The target is a YbaY family lipoprotein from Providencia, and the binder is a 76-residue minibinder.

Target sequence: MSYFTHTPAYNINGNIYSHSYDIPENSTITLSLTSIQQNENNAKSNLDYSFKTKSAGRSIAFTVALPEEFQSKRYTLGMSARIEKDGELIMMSNKLSPIPENMSEVVLLL
Starting binder sequence: SEEEEEKLKQFLIKQYRKFSRRVRKAIKEGDDKEVKALVDDFKEKLGEYENDPLAQEFLRFMRIFVYNMYKEYLEQ

A model of the two together, with the target as the first chain:
């Protein structure tokens, strides 16, 4: 049991904000974590997290776990978001948002 | 520039939406040759932007989408 305990500081917390339009209810949000291994020709890895909206809104809070293999300080981390409704892409962030060292207050702008 | 990035984003969203609609239909109909043709066409369109990180994300979206659609229809 004790060997499987990890530090709780490895959750990524943030908000998705839409500037112009509500994010519709019953939409699928996919957060894409991009990790770049700095000392191996900048090798890039992606990990997706998906969840659905229950109501329309401009702001959605999220918390996702950072996998243990990416908790090394050898990685540069960024995150993006895309929104799909009825199987179609309707919104996405323009670019990767950097994830700060404390992994809190990440802002994803649609 | 930010304006050019936004124009590319909107173009890629439009191309991806066309692609995904057509692939969904083709997989429902069991038309694997059409799926391959649609994948090849989407890759060709994105090839004009091969060095752009956003275009690379859309290629990844395409691969995941096709895999998930086949998985969905095979598991029924």
């Amino acid at each position: 049991m004790s060997y499987f305990t990890h530090t709780p500081a490895y959750n990524i917390n943030g908000n998705i904000y839409s500037h112009s339009y509500d994010i519709p209810e019953n939409s699928t949000i996919t957060l894409s974590l991009t990790s770049i291994q700095q000392n191996e020709n900048n090798a890039k890895s992606n990990l997706d997290y998906s969840f659905k909206t229950k109501s329309a809104g401009r702001s959605i809070a999220f918390t996702v776990a950072l996998p243990e293999e990416f908790q090394s300080k050898r990685y540069t981390l960024g995150m993006s978001a895309r929104i799909e409704k009825d199987g179609e892409l309707i919104m996405m962030s323009n670019k990767l948002s950097p994830i700060p060292e404390n992994m809190s207050e990440v802002v994803l702008l649609l | 520039s930010e304006e050019e990035e936004e124009k590319l984003k909107q173009f890629l969203i439009k191309q991806y939406r066309k692609f995904s609609r057509r692939v969904r239909k083709a997989i429902k109909e069991g038309d694997d040759k059409e799926v391959k043709a649609l994948v090849d066409d989407f890759k060709e369109k994105l090839g004009e932007y091969e060095n752009d990180p956003l275009a690379q994300e859309f290629l990844r979206f395409m691969r995941i989408f096709v895999y998930n659609m086949y998985k969905e229809y095979l598991e029924q």

Every structure and every binding outcome here comes from a structure prediction model; none was measured in an assay.

Problem: The starting design is the first baseline. On its helix 1, K9 lies along the target's M92 and N94 and hydrogen-bonds to N94 and to the backbone of M92, R21 pairs with the target's E88, and R24 sits at the edge near G87. On helix 3, F58 rests against L89 and M92. One trial makes four substitutions here: K9->H + R21->L + R24->L + F58->R. Is binding lost with this set?

Solution: Yes, predicted binding declines sharply, and the baseline stays as it was. The model no longer settles on a trustworthy placement for the binder, so the new side chains have no contacts worth reading. A likely factor is charge: F58->R puts a charged group where a greasy one met L89 and M92, while R21->L removes the partner of E88. The four changes came together, so none can be blamed alone.

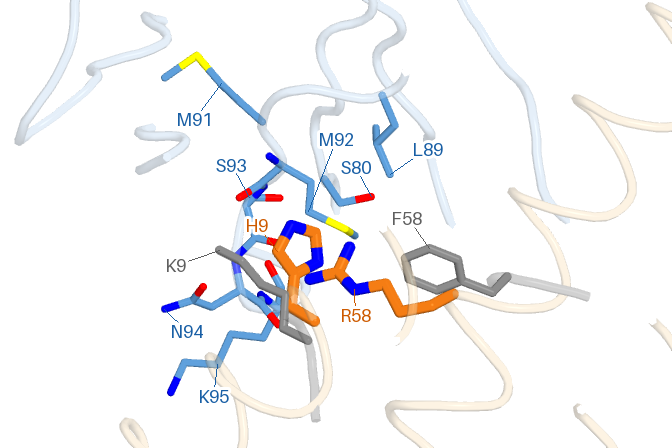
K9->H and F58->R laid onto the earlier design's pose, near target residues L89, M92 and N94, with the old side chains gray, the new ones orange and the target's residues blue. Each close-up shows one of several predicted models, with close polar atoms joined by dashes; the text follows the consensus of the predictions, so the two can differ.

Problem: Two helix 3 aromatics change next: F58->L + F61->Y. In the baseline, F58 touches the target's L89 and M92, and F61 touches R82 and M92. Sort this pair into one of three bins: stronger binder, weaker binder, or no change.

Solution: Stronger binder, by a large predicted margin, and both substitutions carry forward. L58 keeps M92 but gives up L89, while Y61 still lies against R82 and M92. Nearby, the binder's E57 gains a hydrogen bond to S80, and R17 trades its salt bridge with E88 for looser packing. Tyrosine may suit this mixed surface because it is aromatic yet carries a polar hydroxyl, but the trial doesn't separate its effect from that of L58.

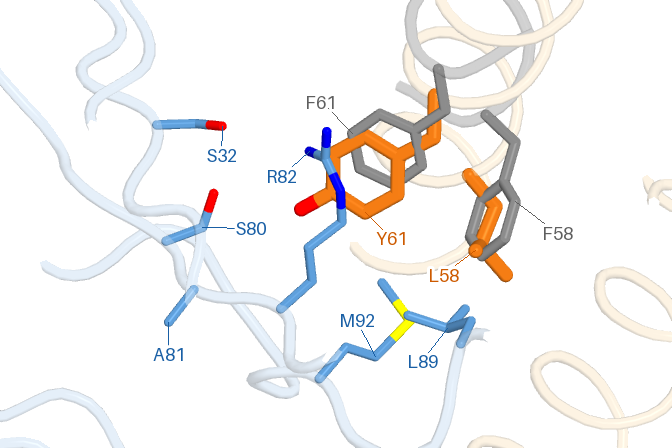
F61->Y and F58->L beside target residues S80, R82, L89 and M92.

Problem: K9, on helix 1, packs against the target's M92 and N94. The trial is K9->R, which keeps the positive charge on a larger side chain. How does the variant stack up against the baseline on binding?

Solution: Behind it, by a plain predicted margin, so K9 stays. R9 only grazes M92, N94 and L110 and loses the snug packing lysine had. Since the charge is unchanged, the difference probably lies in the size and shape of the side chain.

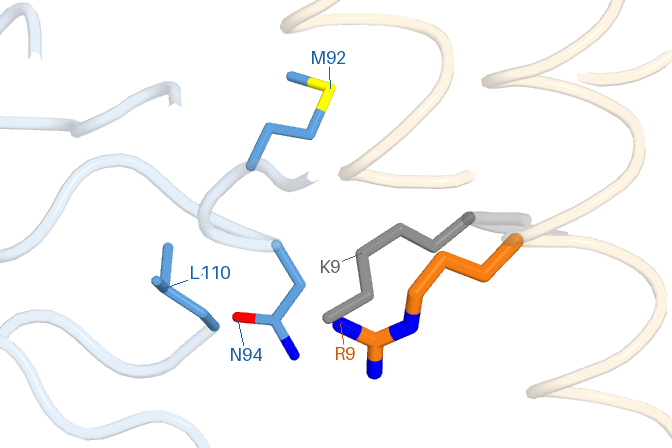
K9->R near target residues M92, N94 and L110.

Problem: The same position now loses its side chain altogether: K9->G. Would this variant hurt the binder's grip on the target?

Solution: Yes, it is predicted to weaken binding greatly, and K9 is kept. G9 has only a glancing contact with N94, and the whole binder settles differently. I13 now reaches N94 but leaves L89, R17 leaves E88, and L54 leaves M92; a new hydrogen bond from Q56 to the target's K44 doesn't make up for this. Glycine has no side chain to pack with, which may be why the neighbouring contacts don't hold.

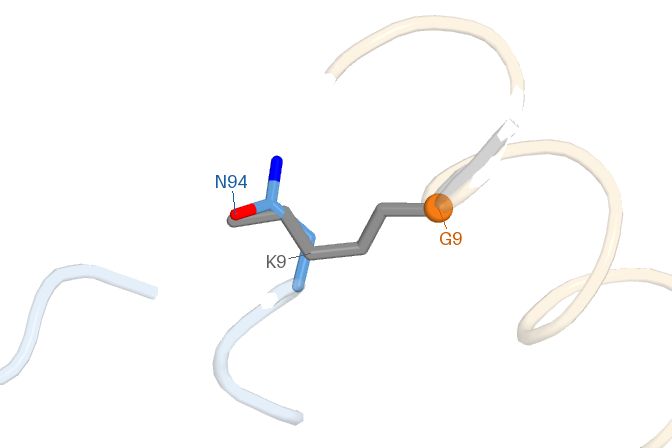
K9->G near target residue N94, with the old binder laid onto the new pose.

Problem: On helix 1, R17 lies over the target's E88 and L89 and hydrogen-bonds to the backbone of L89. On helix 3, Q56 has no lasting contact. The trial is R17->I + Q56->M. Can this variant out-bind the baseline?

Solution: No, it falls far short in the prediction, and neither substitution is kept. The model finds no dependable placement for it. Isoleucine can neither hydrogen-bond through its side chain nor offer a positive charge near E88, which may explain much of the loss, though Q56->M was never tried separately.

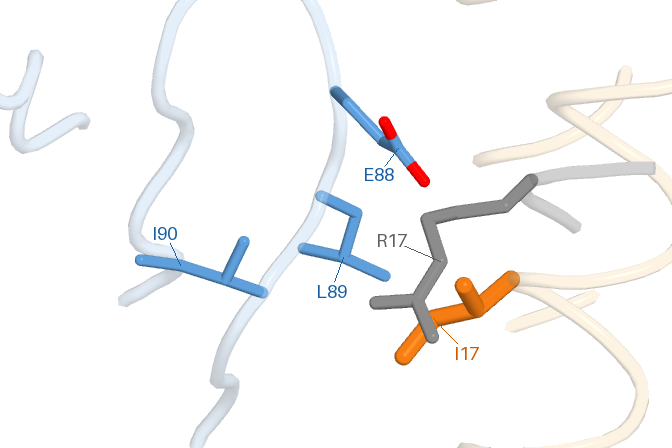
R17->I near target residues E88, L89 and I90.

Problem: Four helix 1 positions change at once: K9->V + I13->W + R17->F + R21->N. In the baseline, K9 covers M92 and N94, I13 covers L89 and M92, R17 works on E88 and L89, and R21 forms a salt bridge with E88. I hope you don't mind my asking, but does this set reduce how well the binder holds onto the target?

Solution: Yes, the predicted hold is much reduced, and the baseline stands. Again the model offers no reliable pose. The set removes three positive charges from the helix, two of them beside the acidic E88, so lost charge pairing is a reasonable suspect. The trial can't say which substitution matters most.

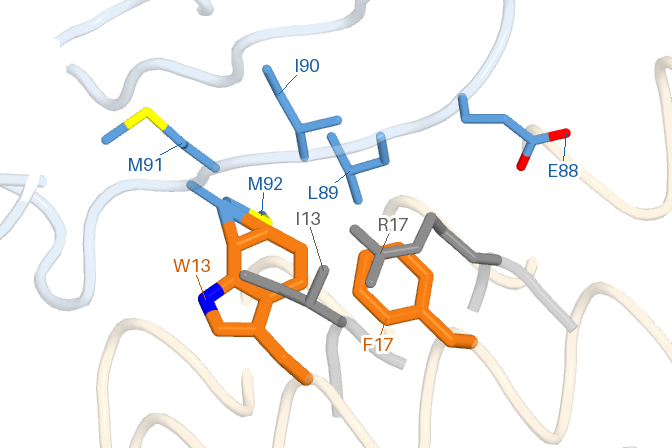
I13->W and R17->F near target residues E88, L89 and M92.

Problem: E57, on helix 3, hydrogen-bonds to the target's S80. The trial is E57->L, which swaps an acid for a greasy side chain. Is binding lost?

Solution: No, it's gained, and by a large predicted margin; L57 joins the baseline. L57 spreads across S80, M92, S93 and K95, where E57 had a single hydrogen bond. P53 now packs on K95, and L54 forms a backbone-to-backbone hydrogen bond with N94. R60 loses its hydrogen bond to S32 but packs on T34 and moves away from the like-charged R82. A nonpolar side chain probably makes better use of M92 and its surroundings than a charged one.

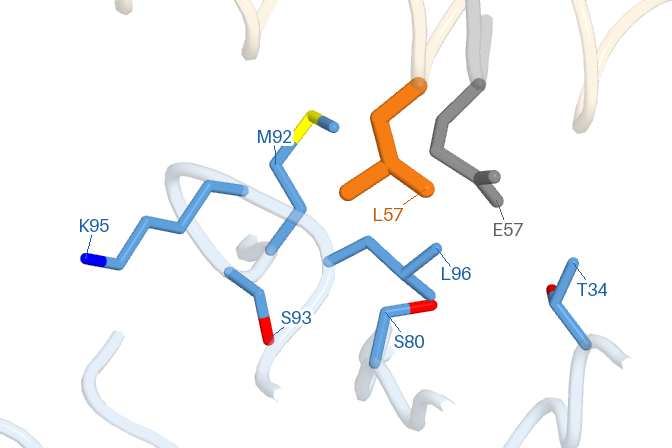
E57->L near target residues S80, M92, S93 and K95.

Problem: I13, in the middle of helix 1's contact face, packs on the target's L89 and M92. The trial is I13->V, one carbon shorter. Sort it into one of three bins: stronger binder, weaker binder, or no change.

Solution: Weaker binder, by a plain predicted margin, so I13 stays. V13 still touches both L89 and M92, so the list of contacts doesn't explain the drop. Valine's smaller size may leave that greasy patch less well covered.

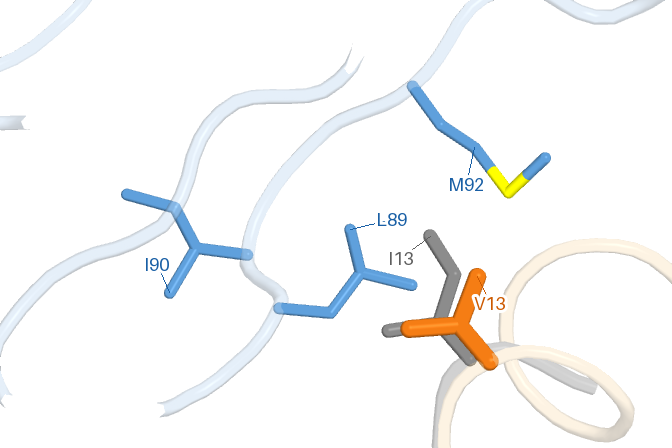
I13->V near target residues L89, I90 and M92.

Problem: Y16, one turn along helix 1 from I13, packs on the target's L89. The trial is Y16->V. How does it stack up against the baseline?

Solution: Far behind it, the model predicts, and Y16 is retained. V16 still meets L89, but K9 loses its packing on M92 and its hydrogen bond to N94, and I13 loses M92. R60 regains a hydrogen bond to S32 and a salt bridge with D48, yet also sits close to the like-charged R82. Valine is smaller and not aromatic, so it probably covers L89 less fully.

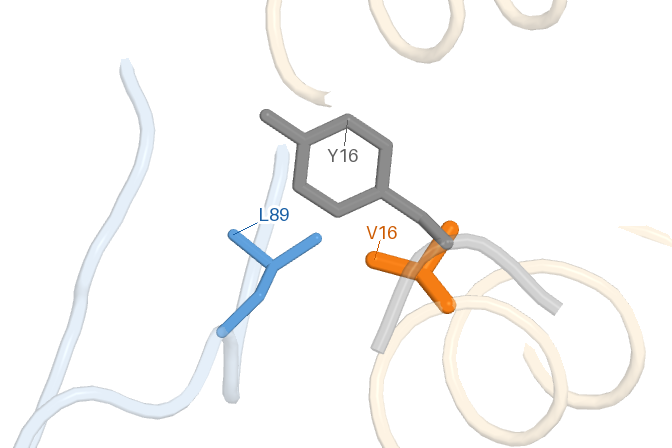
Y16->V near target residue L89.

Problem: Four substitutions come together: E6->L + K9->F + Y16->F on helix 1 and L57->N on helix 3. E6 merely skirts the target's Y21; the other three carry established contacts. Would this variant hurt the binder's grip?

Solution: Yes, it is predicted to weaken binding greatly, and the baseline is unchanged. L6 gains S20, but F9 moves to M91 and gives up lysine's hydrogen bonds to N94 and the backbone of M92. F16 keeps L89. N57 still packs on M92 and K95 and hydrogen-bonds to the backbone of S93 and N94, but no longer packs on S80. R17 also loses E88 and its bond to the backbone of L89. Extra hydrogen bonds at position 57 evidently don't rescue the set, though no single substitution can be faulted.

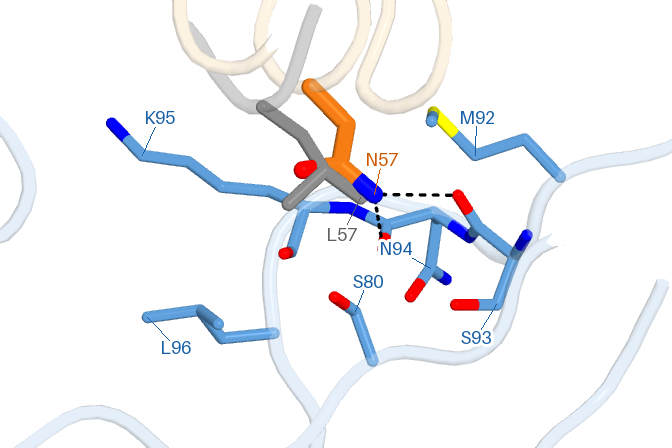
L57->N near target residues S80, M92, S93, N94 and K95.

Problem: Two tyrosines change: Y16->D on helix 1, facing L89, and Y61->F on helix 3, where Y61 packs on R82 and M92 and hydrogen-bonds to S80 and the backbone of A81. Can this variant out-bind the baseline?

Solution: No, it falls far short in the prediction, and both tyrosines stay. The model can't place the binder with any assurance. Aspartate sets a negative charge against greasy L89, and phenylalanine lacks the hydroxyl needed for Y61's hydrogen bonds; either could contribute, and the trial doesn't tell them apart.

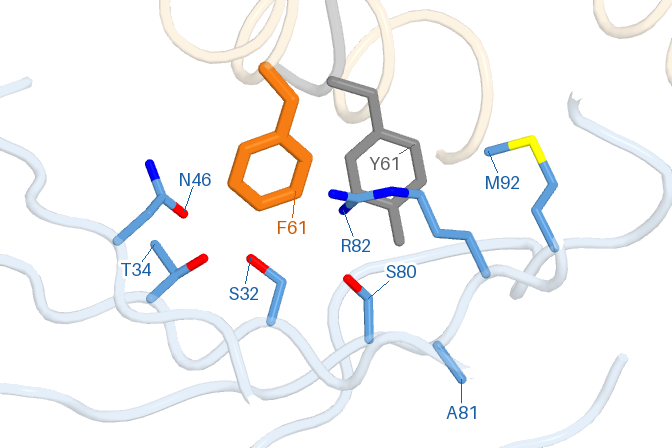
Y61->F laid onto the earlier design's pose, near target residues S80, A81, R82 and M92.

Problem: This trial is E44->A + K45->I on helix 2, away from any steady target contact, plus L54->V + R60->M on helix 3. L54 packs on M92 and N94, and R60 packs on T34 and N46 with the like-charged K44 close by. I hope you don't mind my asking, but does this set reduce the binder's hold?

Solution: No, the hold becomes firmer, by a plain predicted margin, and all four substitutions carry forward. V54 keeps M92 and N94 but loses the backbone hydrogen bond with N94. M60 keeps N46, gives up T34, and no longer brings a positive charge near K44. K9 loses its packing on N94. Relief from that like-charge crowding is one plausible reason, but the helix 2 changes may matter too, perhaps within the binder itself.

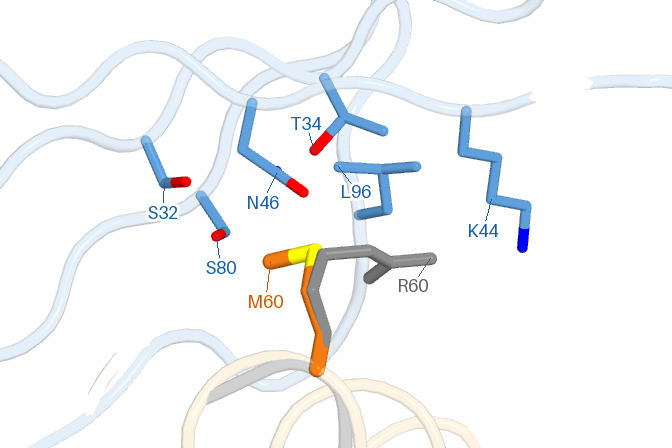
R60->M near target residues T34, K44 and N46.

Problem: M60 now packs on the target's N46 near the edge of the interface. The trial is M60->T, smaller and more polar. Is binding lost?

Solution: No, it's preserved: the prediction is about level, and the baseline keeps M60. T60 has only a faint contact with N46. That so little changes suggests the methionine's packing there contributes modestly.

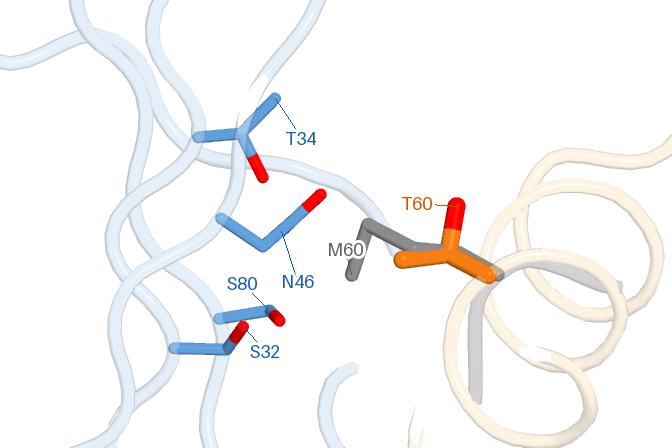
M60->T near target residues S32, T34, N46 and S80.

Problem: K9->W + L57->Q alters both helices. K9 packs on M92 and hydrogen-bonds to N94 and the backbone of M92; L57 covers S80, M92, S93, K95 and L96. Sort the pair into one of three bins: stronger binder, weaker binder, or no change.

Solution: Weaker binder, by a large predicted margin, so neither is kept. No credible pose emerges. Tryptophan is bulky and lacks lysine's charge, and glutamine is more polar than the leucine it replaces, so both may fit poorly, but their shares can't be divided.

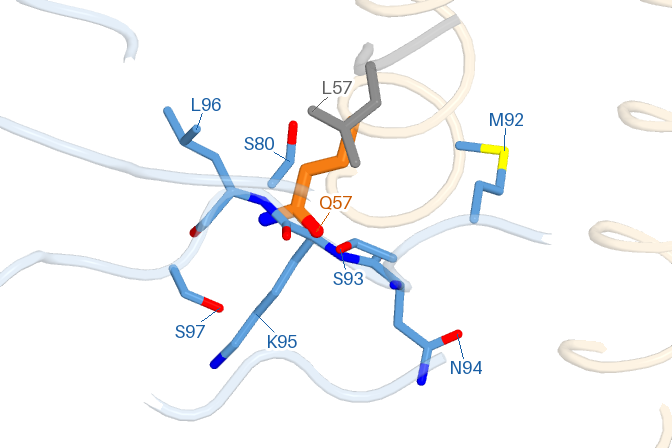
L57->Q laid onto the earlier design's pose, near target residues S80, M92, S93, K95 and L96.

Problem: The next trial is K9->L on helix 1 and L58->A on helix 3, where L58 packs on the target's M92. How does the variant stack up against the baseline?

Solution: Far behind it, by prediction, and K9 and L58 remain. L9 just brushes N94, and A58 has no steady contact. P53 also loses K95, V54 loses M92, and M60 loses N46. Leucine can't replace lysine's side-chain hydrogen bonds, and alanine is small for covering M92; the two effects remain tangled.

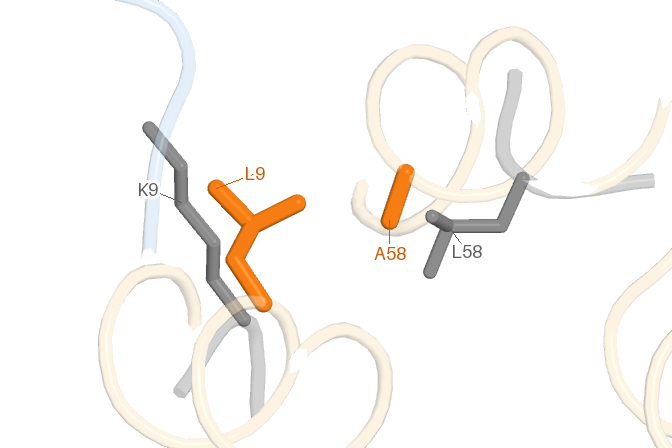
K9->L and L58->A, with the old binder laid onto the new pose and no target residue close enough to be drawn.

Problem: Y16->N + I64->T pairs a helix 1 change at L89 with a helix 3 change at N46, where I64 packs. Would this variant hurt the binder's grip?

Solution: Yes, it is predicted to weaken binding greatly, and the baseline holds. N16 has only a light touch on L89, and T64 has no lasting contact. K9 and I13 both leave M92, picking up N94 and I90 with M91 respectively, and R17 leaves L89. Asparagine is small and polar, a doubtful match for greasy L89, though I64->T may share the blame.

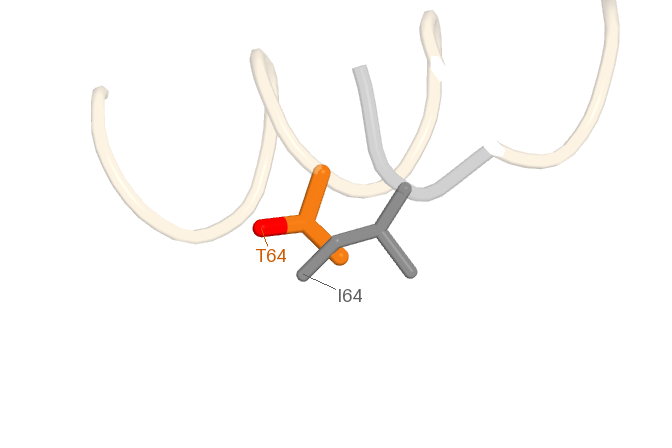
I64->T, with the old binder laid onto the new pose and no target residue close enough to be drawn.

Problem: Four helix 3 substitutions arrive together: V54->Y + L57->E + M60->R + M69->E. V54 packs on M92 and N94, L57 on its broad patch, and M60 on N46; M69 has no steady contact. Can this variant out-bind the baseline?

Solution: No, it falls far short in the prediction, and none is kept. Y54 adds S93 and a hydrogen bond to the backbone of N94, and R60 gains S32 and a salt bridge with D48 while crowding R82. But E57 hardly meets S80 and M92, Y61 loses its hydrogen bond to S80, and I64 loses N46. Trading leucine for a charge at 57 is a likely cost, in line with the gain when E57->L was tried alone.

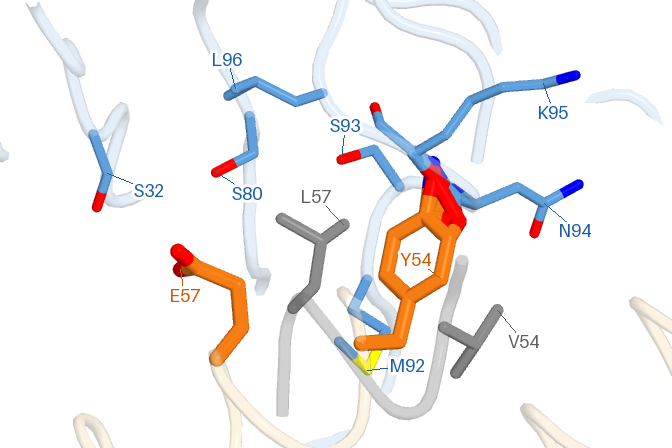
V54->Y and L57->E near target residues S80, M92, S93, N94 and K95.

Problem: The trial is R21->L + R24->N on helix 1 and P53->T + V54->F on helix 3. R21 forms a salt bridge with E88, R24 hydrogen-bonds to the backbone of G87, P53 packs on K95, and V54 on M92 and N94. I hope you don't mind my asking, but does this set reduce the binder's hold?

Solution: Yes, the predicted hold is much reduced, and the baseline is left alone. The model gives no pose to rely on. Losing R21's positive charge opposite E88 is a plausible contributor, but the other three changes can't be ruled out.

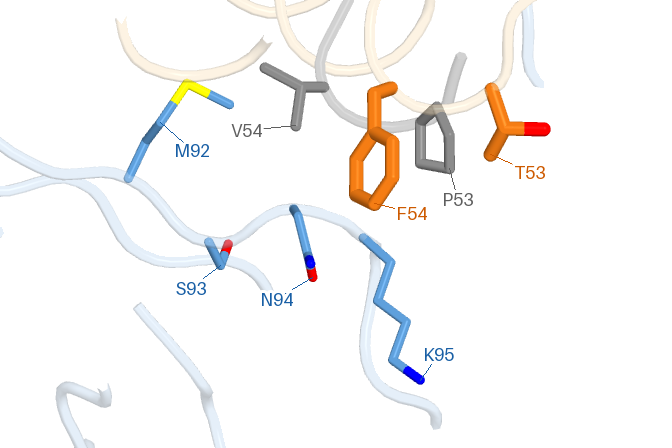
V54->F and P53->T near target residues M92, S93, N94 and K95.

The best design overall is therefore the one that carries E44->A, K45->I, L54->V, E57->L, F58->L, R60->M and F61->Y, predicted to bind far better than the start.

Final binder sequence: SEEEEEKLKQFLIKQYRKFSRRVRKAIKEGDDKEVKALVDDFKAILGEYENDPVAQLLLMYMRIFVYNMYKEYLEQ

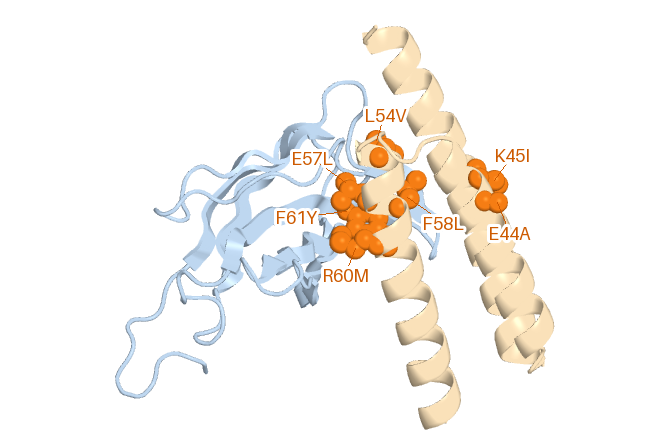
The whole final complex, with the target pale blue, the binder pale orange, and the side chains that differ from the start shown as orange spheres.

What does this target want from a binder? The predictions favor a greasy core over its L89 and M92, ringed by well-placed polar and charged groups. On helix 1, keep lysine at 9: arginine and glycine each fared worse alone, and every other replacement sat in a losing set. Keep isoleucine at 13, since even valine cost something, and a large aromatic at 16, where tyrosine beat valine outright. Arginines at 17, 21 and 24 suit E88 and the nearby backbone, though they were only ever replaced in groups.

On helix 3, leucine at 57 has the clearest support, and asparagine, glutamine and glutamate there all appeared in losing sets. Leucine at 58 and tyrosine at 61 look favorable as a pair, and valine at 54 is compatible with the best design. Position 60 is forgiving: methionine and threonine come out about level. Avoid placing charge against L89 or M92, stripping the positive charges that face E88, and shrinking the side chains that cover the greasy patch. Don't judge by contact lists alone, either: I13->V kept its contacts and still lost ground.